Swapping side chains in an antibody against a bacterial cofactor biosynthesis protein

The surface this antibody covers combines a strand bearing phenylalanines, loops rich in proline and leucine, and a short helix carrying an aspartate. It belongs to a bacterial dinitrogenase iron-molybdenum cofactor biosynthesis domain-containing protein.

Target: MRKEKIAVPTNNPGGLAAERSDHFGHCDTYTVVDIVDGVIARTETANNNGHEEGGCLVPVRKLGELGVEAILVGGIGTRPLQGFAEQGIEVFFAPKALFPDAGSAVDGLLPSKFTVSV

Starting Fv: VH: QVQLQESGPGLVKPSETLSLTCAVSGYSISSEYLWGWIRQPPGKGLEWIGSIYGGEFIFYNPSLKSRVTISVDTSKNQFSLKLSSVTAADTAVYYCAGMGGSSRGFSNWGQGTLVTVSS VL: QSVLTQPPSVSAAPGQKVTISCSGSSSRFLFLYLSWYQQLPGTAPKKLIYDNNKRPSGIPDRFSGSKSGTSATLGITGLQTGDEADYYCGTLKSGIRVVFGGGTKLEIK

Computed backbone of the complex, before any changes:
């Protein structure tokens, strides 16, 4: 059984139909998607205080504490990218212009993450 | 209006490198557009080879990735395909095409160029 | 095998209606933006439908698209002999990848 937890920066109210945020760290919410054997099993939202201080690494630590394994972004700076790597979080490119909602972005994640592991 | 045109040799010898260029006119290759290479063996379906987004980010079909290089020349508004170590199975019509965010799906296609792999 | 499955061929008489299916294998199919392409013999593909059910300018409304569950459908009404072509569904996946269905040959009899 393969389990994965993926974050998508989204506008309120979050969820799979929610519009993607323009920025990974200044989003309204993170839509957190649990995937089991390549199937979406659960979707949750986590509020974000992306304009708060602590800089761009506060969201990185929060997602790490939630056990997120990957994040889908339309763009990201060098410092947060390095911070995600330090937390063991993969960063996938999913531009908002091509993947406007969280569901469409999650569905396109690499097939190797969704193949059955034995 | 956006126009695409493929160019390159129509005949390539086995084990050599297939090389094609797509010239884009009417739109900047650096725009938020996905520019792709798609091929079609005679009598077969469409196969995506790879793409470049925004003139910068390059993505490949995993089944071809070890043999494919896509490059861009923003000063000429062109992008190119190289496919190494070709065999007869690489004989196909090669298309370049473009896809924008407001109407997903390749809306702009070149006319296609047949590349035959033969000795 | 393609992630998107289409029947190899369909046939219908002039003036009739036909549907062409495009099936995915997972619940995530619901979130894909599907496109449909017509390829007349000897020509480049032409986009008929984008974003599941939208028609580009110049495509007549007898071409329609729909998607539900793990399946998408191209509908063609008022079939004409000029509709005889190969039809492909396609989708853009994040990460990024482009996937086409295997194609469906429409025969007008």
């Amino acid at each position: 059984m393969r389990k994965e937890k993926i974050a998508v920066p989204t506008n309120n109210p979050g969820g799979l139909a929610a519009e993607r945020s323009d920025h990974f760290g200044h989003c309204d919410t993170y839509t957190v998607v649990d995937i089991v054997d390549g199937v979406i099993a659960r979707t949750e939202t986590a509020n974000n205080n992306g304009h708060e201080e602590g800089g761009c690494l506060v969201p990185v630590r929060k997602l790490g504490e939630l056990g997120v394994e990957a994040i889908l972004v339309g763009g990201i700076g060098t410092r947060p990218l390095q911070g995600f790597a330090e937390q063991g979080i993969e960063v996938f490119f999913a531009p908002k212009a091509l993947f406007p909602d969280a569901g469409s972005a999650v569905d396109g994640l690499l097939p190797s993450k969704f193949t059955v592991s034995v | 209006q956006v126009q695409l045109q493929e160019s390159g040799p129509g005949l390539v010898k086995p084990s050599e490198t297939l090389s094609l260029t797509c010239a884009v006119s009417g739109y900047s290759i650096s725009s938020e557009y996905l520019w792709g290479w798609i091929r079609q063996p005679p009598g077969k379906g469409l196969e995506w080879i790879g793409s470049i987004y925004g003139g910068e980010f390059i993505f490949y079909n995993p089944s071809l990735k070890s043999r494919v290089t896509i490059s861009v020349d923003t000063s000429k508004n062109q992008f190119s395909l190289k496919l190494s170590s070709v065999t007869a199975a690489d004989t196909a019509v090669y298309y370049c095409a473009g896809m924008g965010g407001s109407s997903r799906g390749f809306s702009n296609w070149g006319q296609g160029t047949l590349v035959t792999v033969s000795s | 095998q393609s992630v998107l499955t289409q029947p190899p061929s369909v046939s219908a008489a002039p003036g009739q209606k036909v549907t062409i299916s495009c099936s995915g294998s997972s619940s995530r199919f619901l979130f894909l933006y599907l496109s449909w392409y017509q390829q007349l013999p000897g020509t480049a593909p032409k986009k008929l439908i984008y974003d599941n059910n939208k028609r580009p300018s110049g495509i007549p409304d007898r071409f329609s698209g729909s998607k539900s569950g793990t399946s998408a459908t191209l509908g063609i009404t008022g079939l004409q002999t000029g509709d005889e072509a190969d039809y492909y569904c396609g989708t853009l996946k994040s990460g990024i990848r482009v996937v086409f269905g295997g194609g469906t040959k429409l025969e007008i009899k």

The structures are computed rather than measured, as is every verdict on whether a swap helps, harms or preserves binding. Numbering runs sequentially along each chain. Antibody positions are marked VH or VL, and all others are the target's. Each variant is built on the incumbent, the best design so far.

1. What happens on swapping VH Met99 to Gln, at a CDR-H3 position with no lasting hold on the target? Prediction: binding is reduced. The model cannot place this variant reliably, so contacts offer no explanation.

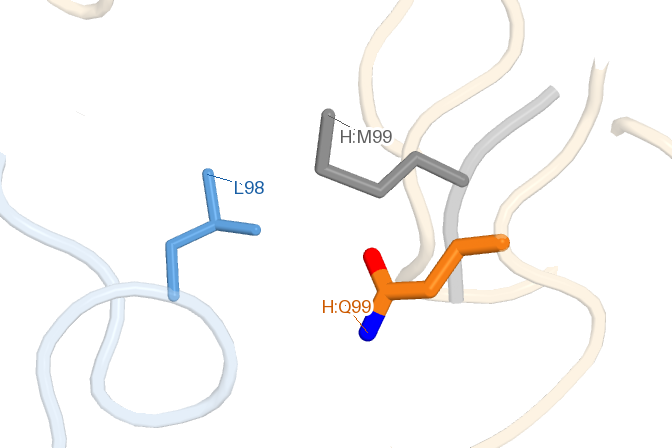
VH Met99 to Gln beside target Leu98, with the old side chain gray, the new one orange and target residues blue. Throughout, dashed lines are the polar contacts of just the one model drawn; a bond that most other predictions lack is treated as absent in the text.

2. In CDR-H2, VH Tyr53 rests against target Phe93, Pro95 and Leu98. How does VH Tyr53 to Leu fare? Prediction: binding is reduced, and the docking becomes uncertain. Leucine probably cannot span this nonpolar patch as the broad ring does.

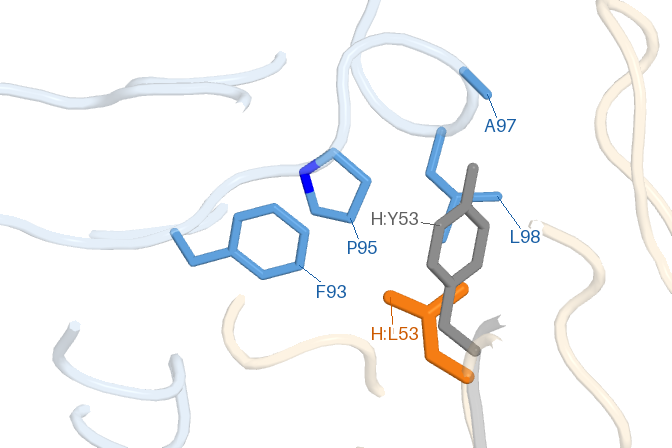
VH Tyr53 to Leu, with target Phe93, Pro95, Ala97 and Leu98.

3. What of VL Phe29 to Leu in CDR-L1, where the ring only grazes target Asp107? Prediction: binding is improved, making this the incumbent. Leucine also just brushes Asp107, while packing is lost between VL Arg28 and Asp107 and between VL Ser94 and Ala105. These contacts leave the gain unexplained.

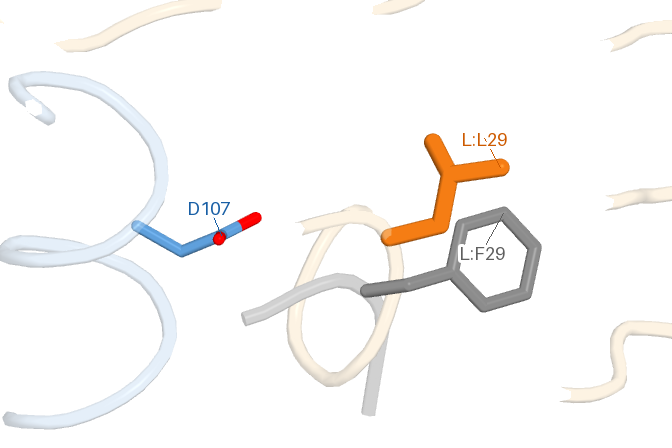
VL Phe29 to Leu near target Asp107.

4. VH Arg104 in CDR-H3 lies against target Leu98 and Pro100. In CDR-L3, VL Ser94 hydrogen-bonds to the Ala105 backbone and touches Gly108, while VL Ile96 meets Phe93, Pro95 and Phe99. What follows from VH Arg104 to Met, VL Ser94 to Ile and VL Ile96 to Trp? Prediction: binding is greatly reduced, with no dependable placement. Crowding around CDR-L3 or loss of the arginine could be responsible.

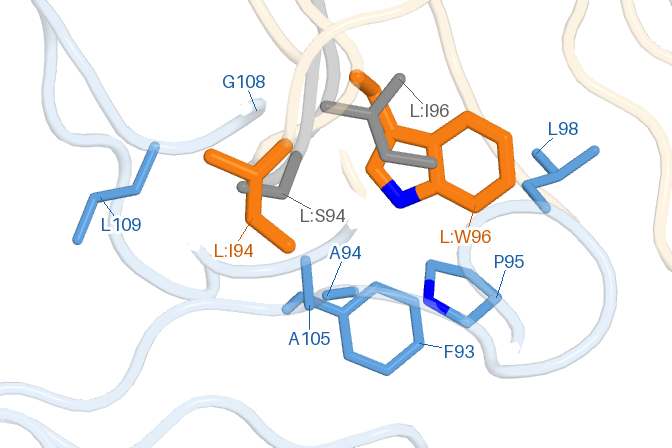
VL Ser94 to Ile and VL Ile96 to Trp, with target Phe93, Pro95, Ala105 and Gly108.

5. VH Phe57 skims target Phe93, VL Arg28 touches Gly38 and Leu110, and VL Leu32 meets Asp107 through packing and a backbone hydrogen bond. What if we swap VH Phe57 to Asp, VL Arg28 to Leu and VL Leu32 to Thr? Prediction: reduced binding and an unsettled complex. A carboxylate near Phe93 may be costly, though no swap is tested alone.

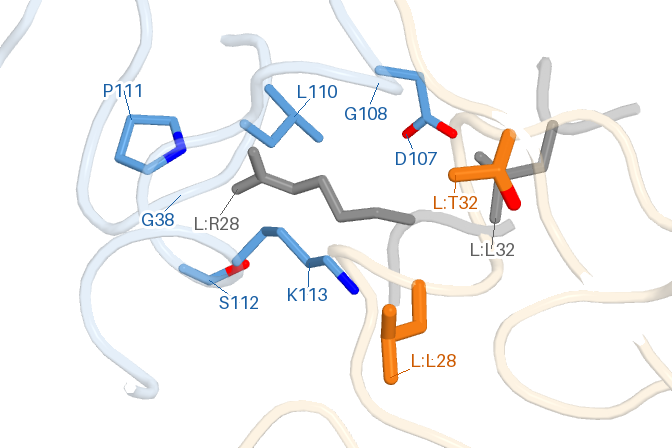
VL Arg28 to Leu and VL Leu32 to Thr, overlaid on the earlier design's pose near target Gly38, Asp107 and Leu110.

6. With VH Arg104 against target Leu98 and Pro100, and VL Arg97 against Phe114, what comes of VH Arg104 to Asn plus VL Arg97 to Gly? Prediction: binding is sharply reduced, and no trustworthy arrangement emerges. Both swaps remove reach and positive charge, either of which might matter.

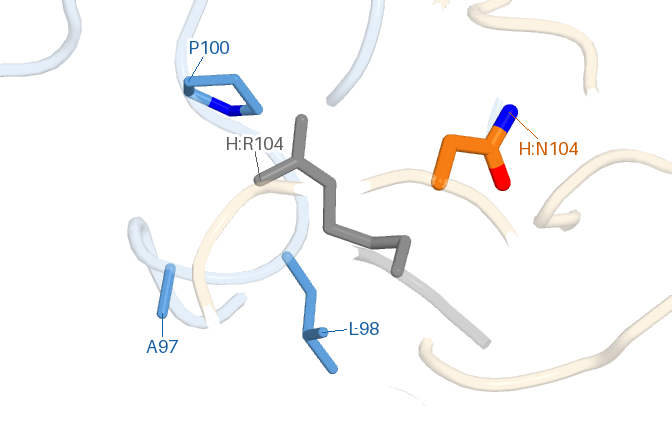
VH Arg104 to Asn, with target Ala97, Leu98 and Pro100.

7. VL Leu32 leans on target Asp107 and bonds to it through the backbone. How does CDR-L1 respond to VL Leu32 to Pro? Prediction: binding is improved, and the swap is kept. Proline touches Ser104 and Asp107. VL Arg28 gains Pro111 and a hydrogen bond to the Leu109 backbone, and VL Tyr33 reaches Phe99, though VL Phe31 leaves Leu16, Gly103 and Asp107. Proline restricts the backbone, perhaps shaping the loop to suit the helix.

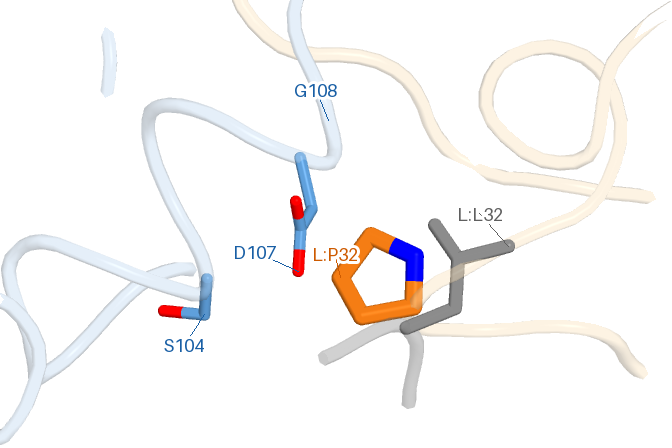
VL Leu32 to Pro, with target Ser104, Asp107 and Gly108.

8. VL Ser94 bonds to the backbone of target Ala105 and Gly108 and touches Gly108 and Leu109. VL Gly95 pairs with the Phe93 backbone, and VL Ile96 rests on Phe93. What do VL Ser94 to Val, VL Gly95 to Gln and VL Ile96 to Leu do together? Prediction: improved binding gives a new incumbent, in a shifted pose. Valine loses the Ala105 bond but adds Phe92 and Ala94, glutamine contacts Phe92 and bonds further to the Phe93 backbone, and leucine adds Pro95. Backbone pairing with Gly108 and Phe93 survives. Elsewhere, VH Leu34 reaches Leu98, VL Lys93 trades packing against Leu110 for a bond to its backbone, and VL Arg28 loses its Leu109 bond. Fuller coverage of the strand plausibly helps, but the credit belongs to the group.

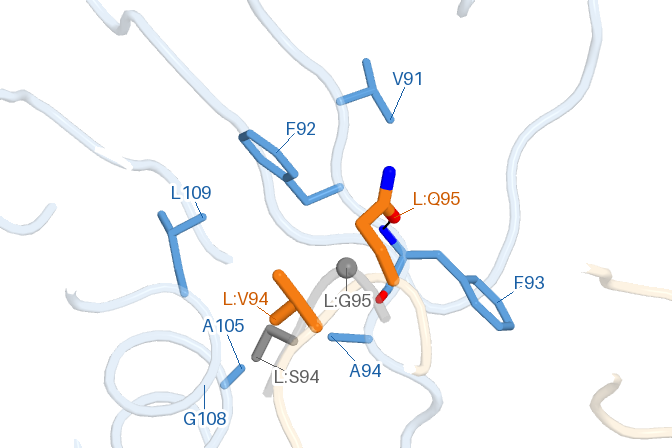
VL Ser94 to Val and VL Gly95 to Gln, with target Phe92, Phe93, Ala94 and Gly108.

9. VH Gly100 is just within reach of target Leu98, and VL Ser27 makes no persistent contact. Do VH Gly100 to Leu and VL Ser27 to Met matter? Prediction: binding is reduced. Neither new side chain settles on the target, and VH Leu34 loses Leu98, although VL Phe31 gains Asp107. CDR-H3 may need glycine's small size or flexibility.

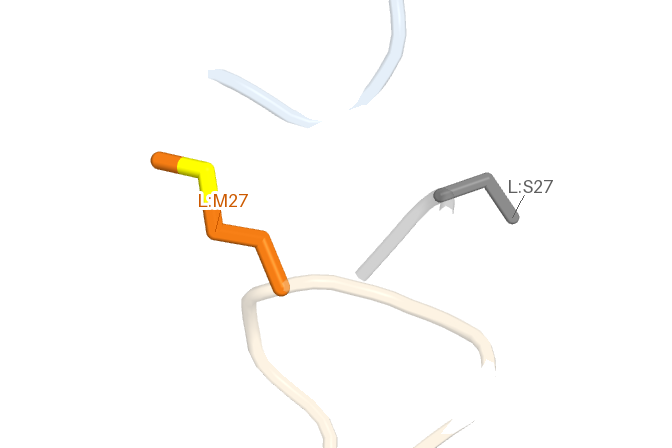
VL Ser27 to Met, with the old binder overlaid on the new pose and no target residue near enough to draw.

10. VL Pro32 now sits against target Asp107. What does VL Pro32 to Tyr bring? Prediction: a large reduction in binding. Tyrosine contacts Ser104 and Asp107, while VH Leu34 parts from Leu98. Proline's compact, constrained shape seems to matter more than simply touching the helix.

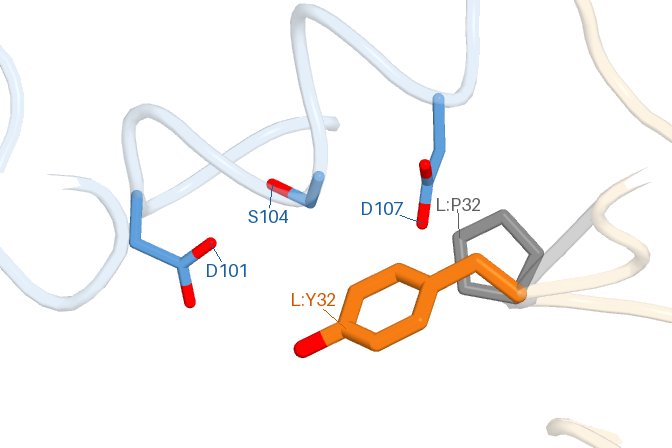
VL Pro32 to Tyr, with target Asp101, Ser104 and Asp107.

11. How about VL Leu96 to Phe, where leucine covers target Phe93 and Pro95? Prediction: binding is strongly reduced. The ring adds Leu98, VL Val94 gains Phe99 and VL Phe31 gains Asp107, but VH Tyr53 loses Phe93 and VH Leu34 loses Leu98. The larger ring may push VH away from a patch both chains share.

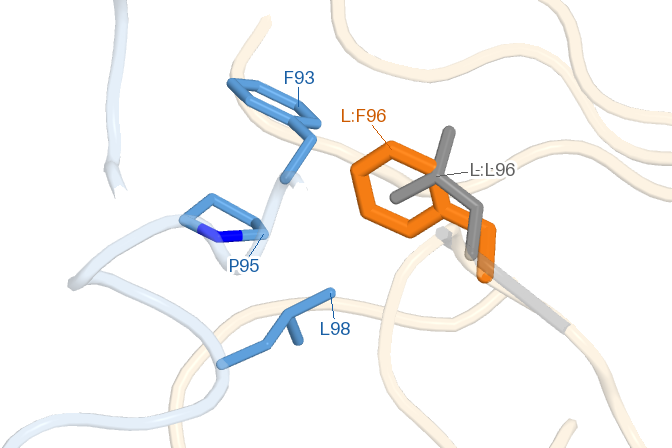
VL Leu96 to Phe, with target Phe93, Pro95 and Leu98.

12. VL Lys93 hydrogen-bonds to the backbone of target Leu110. What is the effect of VL Lys93 to Val? Prediction: much reduced binding. Valine touches Pro111, but the bond disappears, as does the contact of VH Leu34 with Leu98. A short nonpolar branch apparently cannot replace a long hydrogen-bond donor.

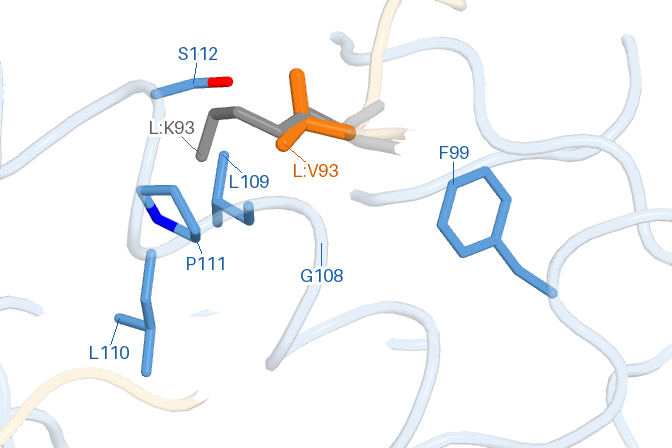
VL Lys93 to Val, with target Gly108, Leu109, Leu110 and Pro111.

13. VH Arg104 touches target Leu98, while VL Val94 nestles among Phe92, Ala94, Gly108 and Leu109 and pairs with the Gly108 backbone. Where do VH Arg104 to Leu and VL Val94 to Ser lead? Prediction: binding is greatly reduced, leaving no convincing docked structure. Serine probably gives up nonpolar packing, and leucine lacks arginine's polar tip, but their effects cannot be separated.

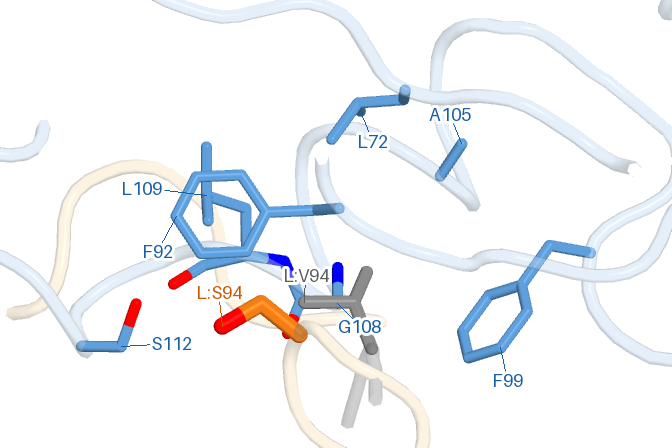
VL Val94 to Ser, overlaid on the earlier design's pose near target Phe92, Ala105, Gly108 and Leu109.

14. VH Met99 has no stable target partner, and VL Leu29 lightly brushes Leu110. What results from VH Met99 to Gln with VL Leu29 to Tyr? Prediction: binding is improved, and both swaps stay. Glutamine grazes Leu98, tyrosine lies against Pro111 and VL Leu30 gains Asp107, while VH Leu34 loses Leu98. Aromatic rings sit well on proline, and the glutamine alone hurt earlier, so tyrosine is the likelier contributor, though the background has since changed.

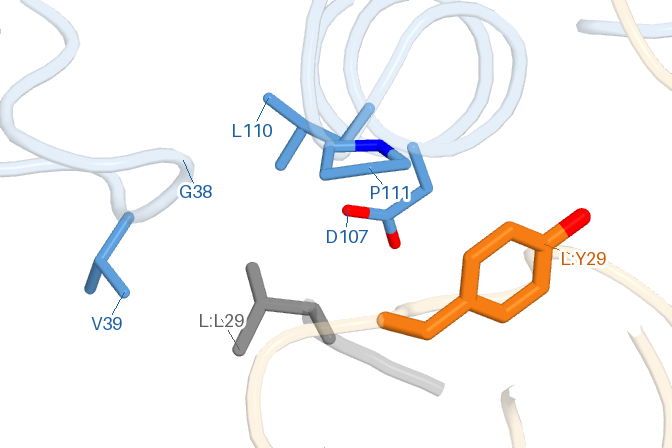
VL Leu29 to Tyr, with target Val39, Asp107, Leu110 and Pro111.

This last variant is the best overall, with a confidently modelled interface and predicted binding greatly improved over the start. It carries VH Gln99, VL Tyr29, VL Pro32, VL Val94, VL Gln95 and VL Leu96.

Final Fv: VH: QVQLQESGPGLVKPSETLSLTCAVSGYSISSEYLWGWIRQPPGKGLEWIGSIYGGEFIFYNPSLKSRVTISVDTSKNQFSLKLSSVTAADTAVYYCAGQGGSSRGFSNWGQGTLVTVSS VL: QSVLTQPPSVSAAPGQKVTISCSGSSSRYLFPYLSWYQQLPGTAPKKLIYDNNKRPSGIPDRFSGSKSGTSATLGITGLQTGDEADYYCGTLKVQLRVVFGGGTKLEIK

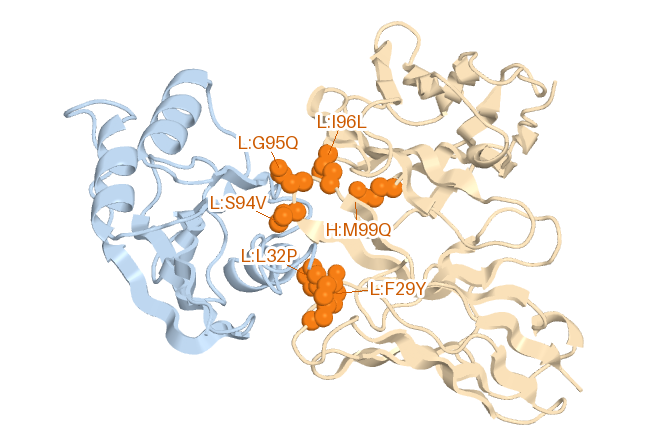
The final complex, with the target pale blue, the binder pale orange and side chains that differ from the start as orange spheres.

The predictions favor aromatic cover for target Phe93, supplied by VH Tyr53, VH Phe57 and VH Phe59, with aliphatic VL Leu96 alongside. In CDR-L3 they favor backbone pairing with Gly108 and Phe93, with compact VL Val94 and longer, polar VL Gln95 against Phe92. Long donors suit the target's backbone, with VL Lys93 bonding to Asp107 and Leu110 and VH Arg104 to Leu98, although the arginine is only ever replaced alongside other swaps. CDR-L1 does best with VL Pro32 on the helix and, less certainly, VL Tyr29 on Pro111. The predictions argue against aromatic bulk at VL positions 32 and 96, and against trading VH Tyr53 or VL Lys93 for smaller aliphatic residues.